# Reading a nanobody interface with a fasciclin domain-containing protein

The target, a fasciclin domain-containing protein from Comamonadaceae: MFRRLTLQTTLALAIVATLGACSTPASAPNTVGGVVAKTKNLSTFNQLVADAGMAATLNGSGPYTVFAPSDAAFQALPAKTRDALKNDKEQLKAVLSYHIVPAHVTASAKAGKLKTLQGSDIALARAADFVTVEDALVEQADLKAGNGVVHVIDRVLVPPRKK

The starting nanobody: EVQLVESGGGLVQAGGSLRLSCAASGFTFTANRTYWYRQAPGKQRVVVASISFDGTILYSNSVKGRFTISRDNAKNTVYLQMNSLKPEDTAVYYCARREYKYRYSPDHWGQGTQVTVSS

Co-folded model of the target and the binder:
Amino acid sequence: MFRRLTLQTTLALAIVATLGACSTPASAPNTVGGVVAKTKNLSTFNQLVADAGMAATLNGSGPYTVFAPSDAAFQALPAKTRDALKNDKEQLKAVLSYHIVPAHVTASAKAGKLKTLQGSDIALARAADFVTVEDALVEQADLKAGNGVVHVIDRVLVPPRKK
Amino acid sequence: EVQLVESGGGLVQAGGSLRLSCAASGFTFTANRTYWYRQAPGKQRVVVASISFDGTILYSNSVKGRFTISRDNAKNTVYLQMNSLKPEDTAVYYCARREYKYRYSPDHWGQGTQVTVSS
Repeated sequence: MFRRLTLQTTLALAIVATLGACSTPASAPNTVGGVVAKTKNLSTFNQLVADAGMAATLNGSGPYTVFAPSDAAFQALPAKTRDALKNDKEQLKAVLSYHIVPAHVTASAKAGKLKTLQGSDIALARAADFVTVEDALVEQADLKAGNGVVHVIDRVLVPPRKK
Repeated sequence: EVQLVESGGGLVQAGGSLRLSCAASGFTFTANRTYWYRQAPGKQRVVVASISFDGTILYSNSVKGRFTISRDNAKNTVYLQMNSLKPEDTAVYYCARREYKYRYSPDHWGQGTQVTVSS
């Protein structure tokens, strides 16, 4: 399933253009960034990650847990909030960072607060067998990656005002 | 105004089936997440199934494999097909919806329909 990044042993070359059989990823990279990129209903989140310059973060060493809002969650977002994300890259980066926990957190993890990359906590909880994060419901849980895990959520998380 | 009307409850013997319906007016099910909750005598109201506006479905473990939620957009109606019913499924069943701004909890509820499963 995973392909190692053995890759870029580009070689030595006199250097031939090496074929990267090793540098040819399978259908997606083994990172949370790759899982987000290959998941069809996360296309808005994936694009916003790229727009904020955060792709390298999600493809880094981890561990990361990403609570990725579905495309439907973005469509449900109030227009004023959508416009703010479009026009303010630093706010976009803060909002996206609020969806990322620098730890490995499965859907079966103990309820409680999790510190995000943005710095504020998010609350993991349960309602019956359903898993929630703040105001969002986890729709698809435990999408595994080599550097973490992705959970699809039905709401965009908006960080609390700081300070 | 948003309205939700449940129907299809009744008395059934264990092992039997019922199909609940939830007809909506004042909104389109494809615009909101819709839930089936139930409240057994003396218990809290709990979620058993939900369907999102893009069609993503969740079930509680107690009903998974026996209950099926579905949606008919032409009739603006959500259904709960309940098979292999057990006495512990006896409850008032509520249809509910959640708008984006609210927490997990629904913002509108139907009046409920009684399901009684006899042994």

The target site lies mostly in loops, mixing charged residues (Asp135, Glu139, Asp154, Arg155) with nonpolar ones (Leu137, Val158). A strand contributes Phe130, and helical stretches supply Ala72, Ala76 and Thr81.

Every structure and outcome here is predicted, and nothing is measured. Each round tries swaps on the best design so far, called the reference. Numbering is sequential along each chain, without an antibody scheme, and residues below are the binder's unless marked as the target's.

## Round 1

Q: I'm tempted to drop lysine in place of Ser52 with valine in place of Tyr100. Would I miss a better binder?

A: No, predicted binding falls sharply, and no reliable pose emerges. In CDR3, Tyr100 rests against target Ala76 and Arg155, while CDR2's Ser52 grazes target Glu139. Either swap could be responsible.

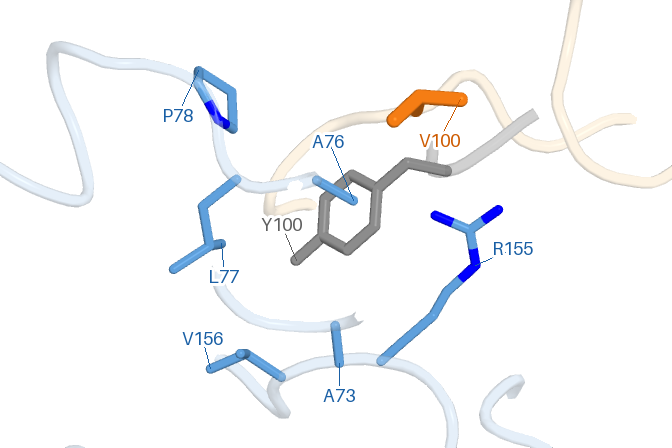
Valine (orange) in place of Tyr100 (gray), with target residues including Ala76 and Arg155 (blue). Only one of the repeated predictions is pictured each time, with dashes for its possible hydrogen bonds; a bond that most other predictions lack is treated as absent in the text.

## Round 2

Q: Does leucine in place of Arg98 strengthen, weaken or preserve binding?

A: It weakens it greatly, by this prediction, leaving the pose uncertain. This CDR3 arginine forms a salt bridge with target Asp154, which uncharged leucine cannot do.

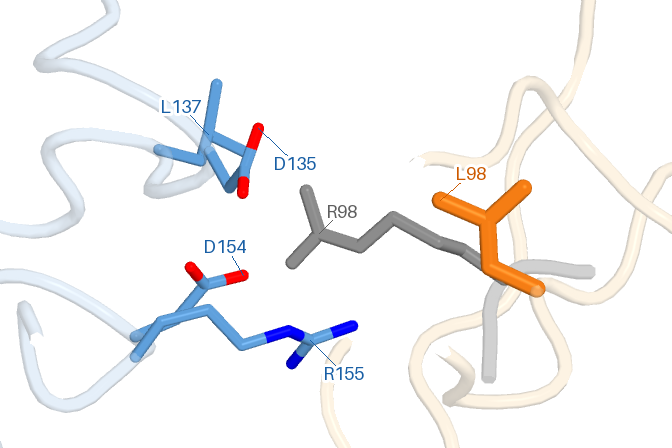
Leucine in place of Arg98, overlaid on the reference pose, with target Asp154 and Arg155.

## Round 3

Q: Does glutamate in place of Ser50, with isoleucine in place of Arg103, improve binding?

A: No, modelled binding is far worse, with no dependable pose. Isoleucine cannot keep Arg103's salt bridge to target Asp135, and glutamate may put charge beside the target's nonpolar Phe130 and Leu137.

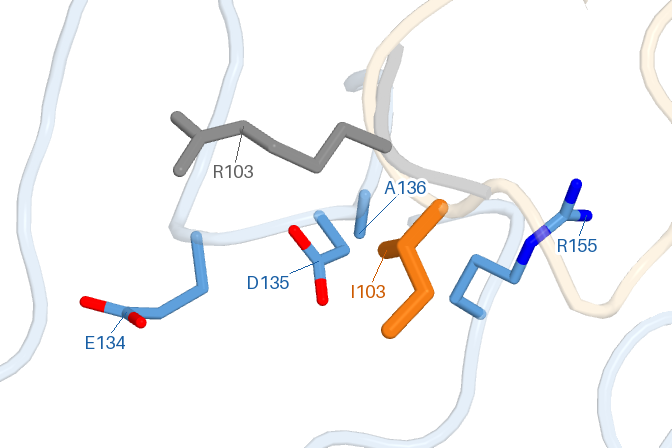
Isoleucine in place of Arg103, overlaid on the reference pose, with target Asp135.

## Round 4

Q: Is binding lost with tyrosine in place of Asp54 and leucine in place of Arg103?

A: Yes, predicted binding drops steeply and the pose is unresolved. Arg103's charge is again removed, though tyrosine might also crowd target Ala72, which Asp54 touches.

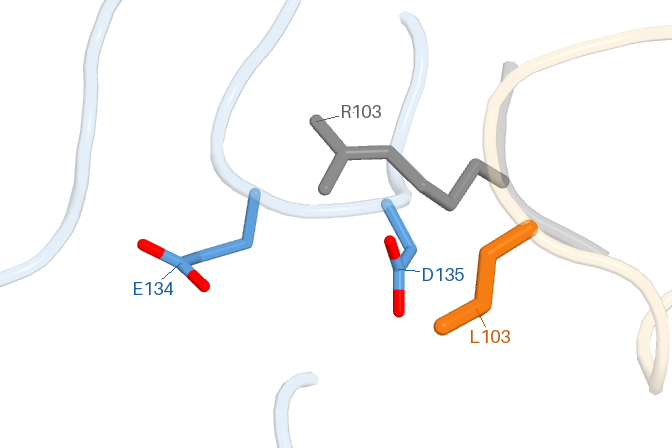
Leucine in place of Arg103, overlaid on the reference pose, with target Glu134 and Asp135.

## Round 5

Q: Would skipping phenylalanine in place of Tyr100 with leucine in place of Pro106 mean missing a better binder?

A: Yes, predicted binding is far better, and both swaps enter the reference. Phe100 still meets target Arg155 but lacks tyrosine's hydrogen bonds, while position 106 has no steady contact before or after. The pose shifts: Ser52 gains a hydrogen bond to target Asp154, and Arg98 loses its salt bridge there. Removing proline may let CDR3 settle differently, but neither swap is tested alone.

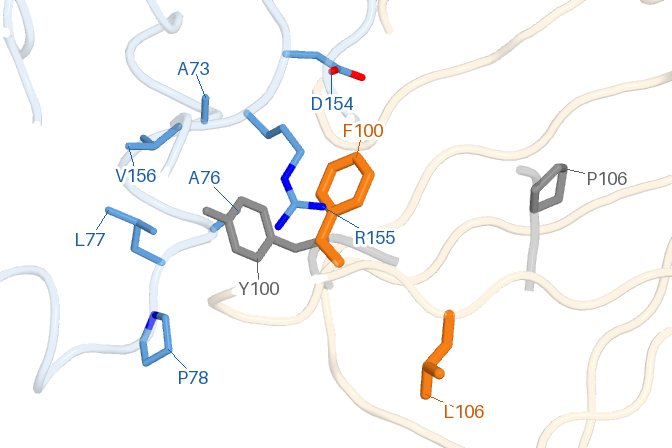
Phenylalanine in place of Tyr100 and leucine in place of Pro106, with target Ala76, Asp154 and Arg155.

## Round 6

Q: What is your best estimate for leucine in place of Tyr59 with serine in place of Tyr102?

A: Binding is expected to weaken. Tyr102 lies against target Leu77, Thr81 and Val158, a patch serine only skims. Position 59 hardly reaches target Phe130 either way, so losing the ring at 102 is the likelier cause.

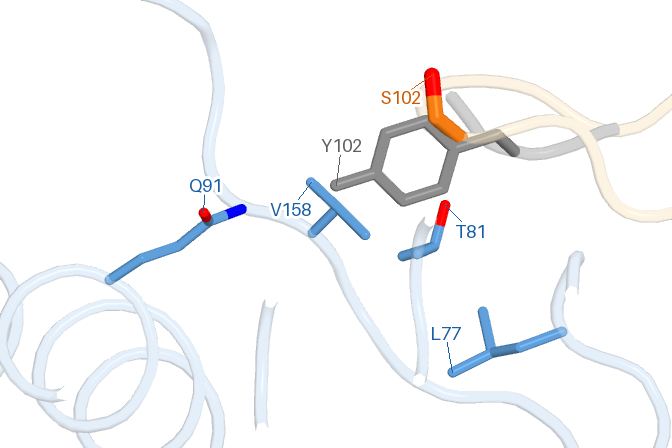
Serine in place of Tyr102, with target Leu77, Thr81 and Val158.

## Round 7

Q: Does leucine in place of Lys101 improve binding?

A: No, computed binding is far worse, without a convincing pose. Lys101 has a backbone hydrogen bond to target Arg155. Leucine could make that too, so the contact does not explain the loss.

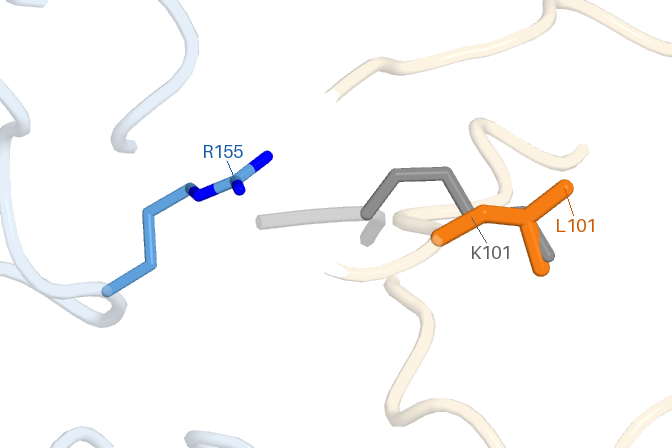
Leucine in place of Lys101, overlaid on the reference pose, with target Arg155.

## Round 8

Q: Is binding lost with methionine in place of Phe100 and alanine in place of Tyr102?

A: Yes, predicted binding declines. Methionine fits against target Ala76 and Arg155, and alanine makes a backbone hydrogen bond to the latter. Tyr102's packing disappears, however, which plausibly outweighs those contacts.

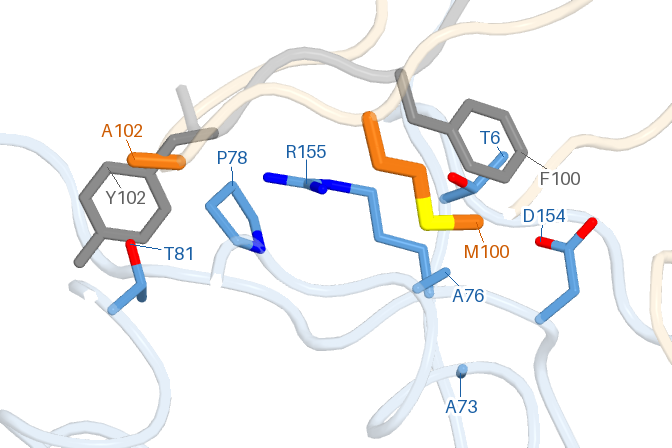
Methionine in place of Phe100 and alanine in place of Tyr102, with target Ala76, Thr81 and Arg155.

## Round 9

Q: Suppose I drop asparagine in place of Arg33 with glutamate in place of Phe100. Am I missing a better binder?

A: No, modelled binding is much poorer and the pose uncertain. Asparagine cannot keep the salt bridge from CDR1's Arg33 to target Asp154, and glutamate may bring a repelling charge near that same acid.

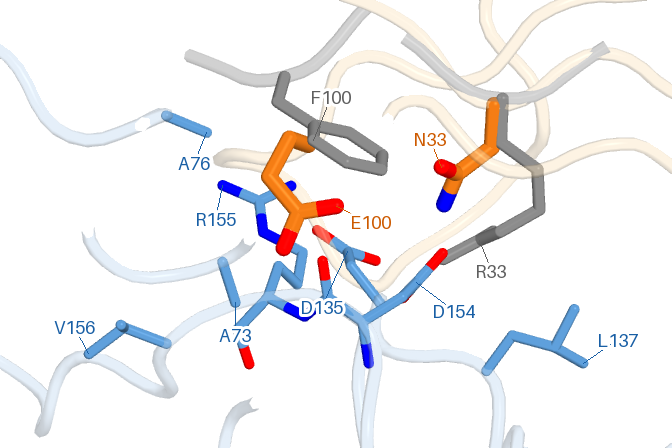
Asparagine in place of Arg33 and glutamate in place of Phe100, overlaid on the reference pose, with target Asp154 and Arg155.

## Round 10

Q: Would asparagine in place of Thr56, with tyrosine in place of Phe100, strengthen, weaken or preserve binding?

A: Strengthen it, by this prediction, so both join the reference. Tyr100 hydrogen-bonds to target Asp154, presumably through its hydroxyl. Asn56 touches target Glu139 as threonine does, and Arg33 regains a salt bridge to that glutamate. The credit cannot be divided, but the advance over the start evidently survives without Phe100.

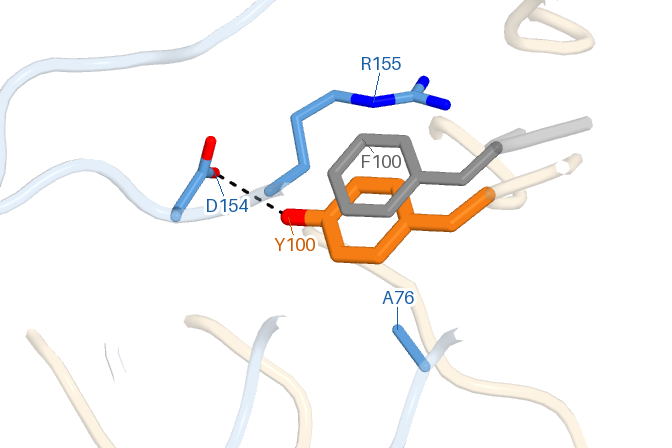
Tyrosine in place of Phe100, with target Ala76, Asp154 and Arg155.

## Round 11

Q: Does tryptophan in place of Phe53, with methionine in place of Leu58, improve binding?

A: No, predicted binding is far worse, with no trustworthy pose. In CDR2, Phe53 covers target Ala72, and Leu58 meets target Phe130 and Leu137. Both replacements are hydrophobic, which suggests that shape matters too.

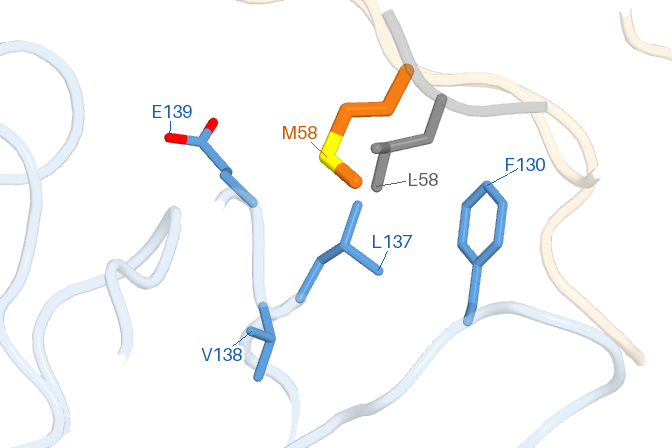
Methionine in place of Leu58, with target Phe130 and Leu137.

## Round 12

Q: Is binding lost with leucine in place of Arg33 and arginine in place of Ser105?

A: Yes, computed binding falls heavily and no clear pose remains. Leucine cannot keep Arg33's salt bridges to target Glu139 and Asp154. Arginine may also be too large where Ser105 hydrogen-bonds to target Asp135 and Arg155.

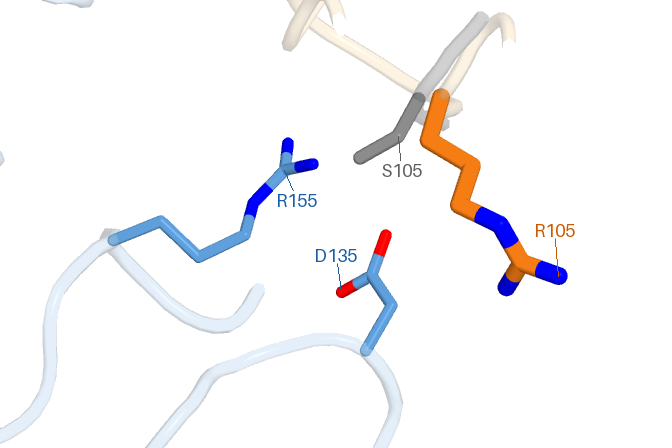
Arginine in place of Ser105, overlaid on the reference pose, with target Asp135 and Arg155.

## Round 13

Q: If I pass over leucine in place of Lys101 on the current reference, do I miss a better binder?

A: No, predicted binding again collapses, along with confidence in the pose. Lysine's backbone bond to target Arg155 still offers no explanation, though its charge might suit this acid-rich site.

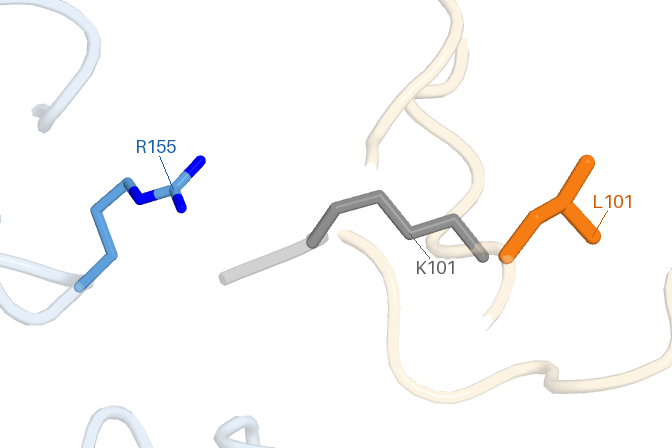
Leucine in place of Lys101, overlaid on the reference pose, with target Arg155.

## Round 14

Q: What is your estimate for arginine in place of Phe53?

A: Expected binding is much weaker, and the pose is unresolved. The ring sits on target Ala72, a small nonpolar surface that probably offers little to a flexible, charged side chain.

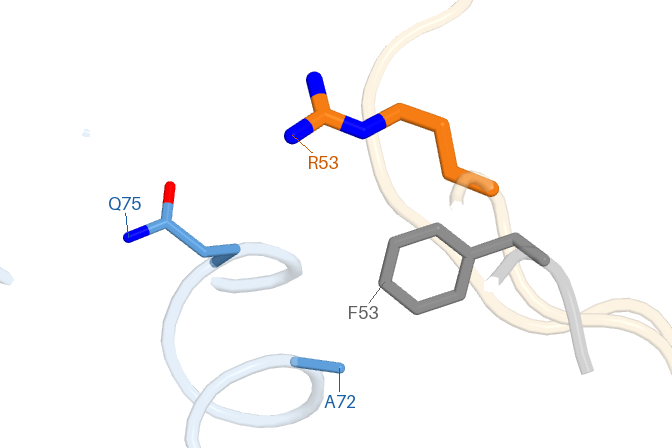
Arginine in place of Phe53, with target Ala72 and Gln75.

## Round 15

Q: Does tryptophan in place of Ser50 improve binding?

A: No, modelled binding is far worse, with no settled pose. Serine already nestles against target Phe130, so there is probably no room for a double ring.

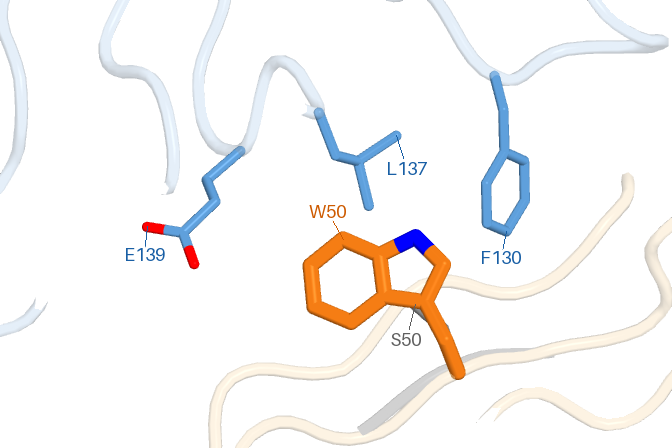
Tryptophan in place of Ser50, overlaid on the reference pose, with target Phe130 and Leu137.

## Round 16

Q: Is binding lost with histidine in place of Tyr102?

A: Yes, predicted binding declines sharply. Histidine merely brushes target Val158, giving up tyrosine's contacts with target Leu77, Thr81 and Arg155. As with serine and alanine, a smaller side chain seems unable to cover this patch.

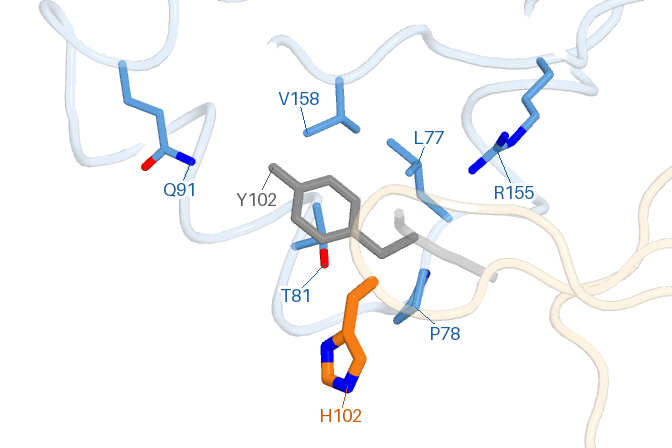
Histidine in place of Tyr102, with target Leu77, Thr81 and Val158.

## Round 17

Q: I'm inclined to drop lysine in place of Arg33 with glutamate in place of Asp54. Would I miss a better binder?

A: No, computed binding is far weaker and the pose unreliable, although both charges are conserved. Lysine may not span target Glu139 and Asp154 as arginine does, and the longer glutamate may worsen repulsion from target Glu139.

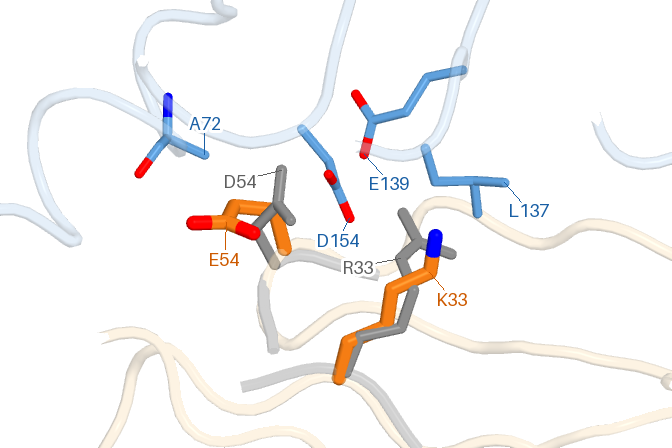
Lysine in place of Arg33 and glutamate in place of Asp54, overlaid on the reference pose, with target Glu139 and Asp154.

## Round 18

Q: Does asparagine in place of Ser52 strengthen, weaken or preserve binding?

A: It strengthens it, by this prediction, and is kept. Serine grazes target Glu139, while asparagine also lightly reaches target Ala72 and Asp154. Elsewhere, Ser105 gains packing against target Asp135, and Tyr102 leaves target Leu77. An amide may suit the nearby acids, but such faint contacts explain little.

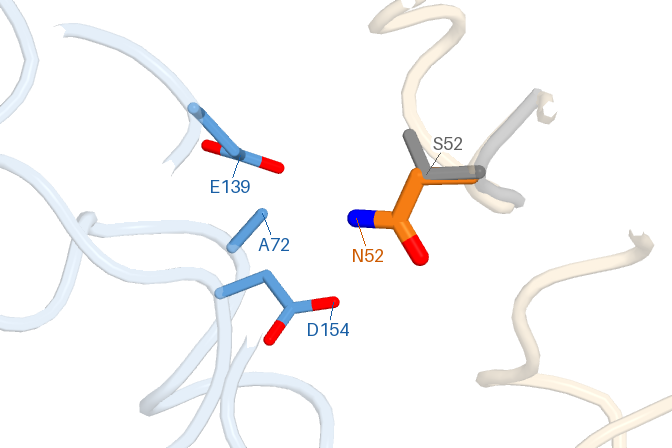
Asparagine in place of Ser52, with target Ala72, Glu139 and Asp154.

## What this target wants from a binder

The best design overall comes from round 18: EVQLVESGGGLVQAGGSLRLSCAASGFTFTANRTYWYRQAPGKQRVVVASINFDGNILYSNSVKGRFTISRDNAKNTVYLQMNSLKPEDTAVYYCARREYKYRYSLDHWGQGTQVTVSS

It carries asparagine in place of both Ser52 and Thr56, and leucine in place of Pro106. Its predicted binding is far better than the start's, and its interface is confidently modelled.

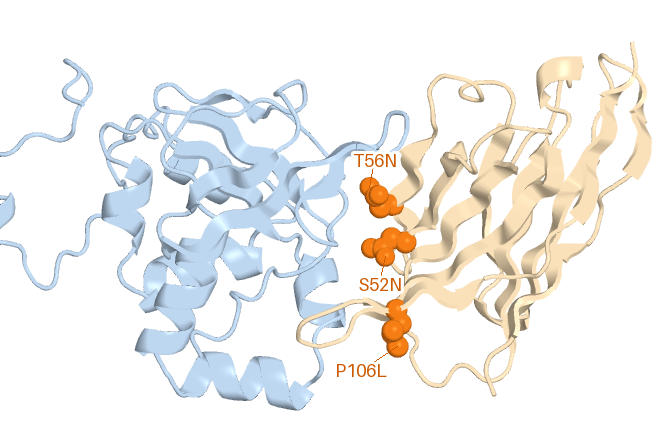
The final complex, with the target pale blue, the binder pale orange and the changed side chains as orange spheres.

The predictions favor a binder that answers the target's acids with positive charge and hydrogen bonds. Arg33 bridges target Glu139 and Asp154, Tyr100 bonds to target Asp154, and Arg98 and Ser105 engage target Asp135. Neutral, polar asparagines fit at 52 and 56.

Around these, they favor closely fitted packing: Phe53 on target Ala72 and Ala76, Leu58 on target Phe130 and Leu137, and Tyr102 on target Thr81 and Val158. They also support keeping Lys101, Arg103 and Leu106, although the last two are never varied alone.

The clearest things to avoid are bulk at 50, arginine at 53, leucine at 98 or 101, and a smaller side chain at 102. Every variant replacing Arg33 also fares far worse in prediction, though always alongside a second swap.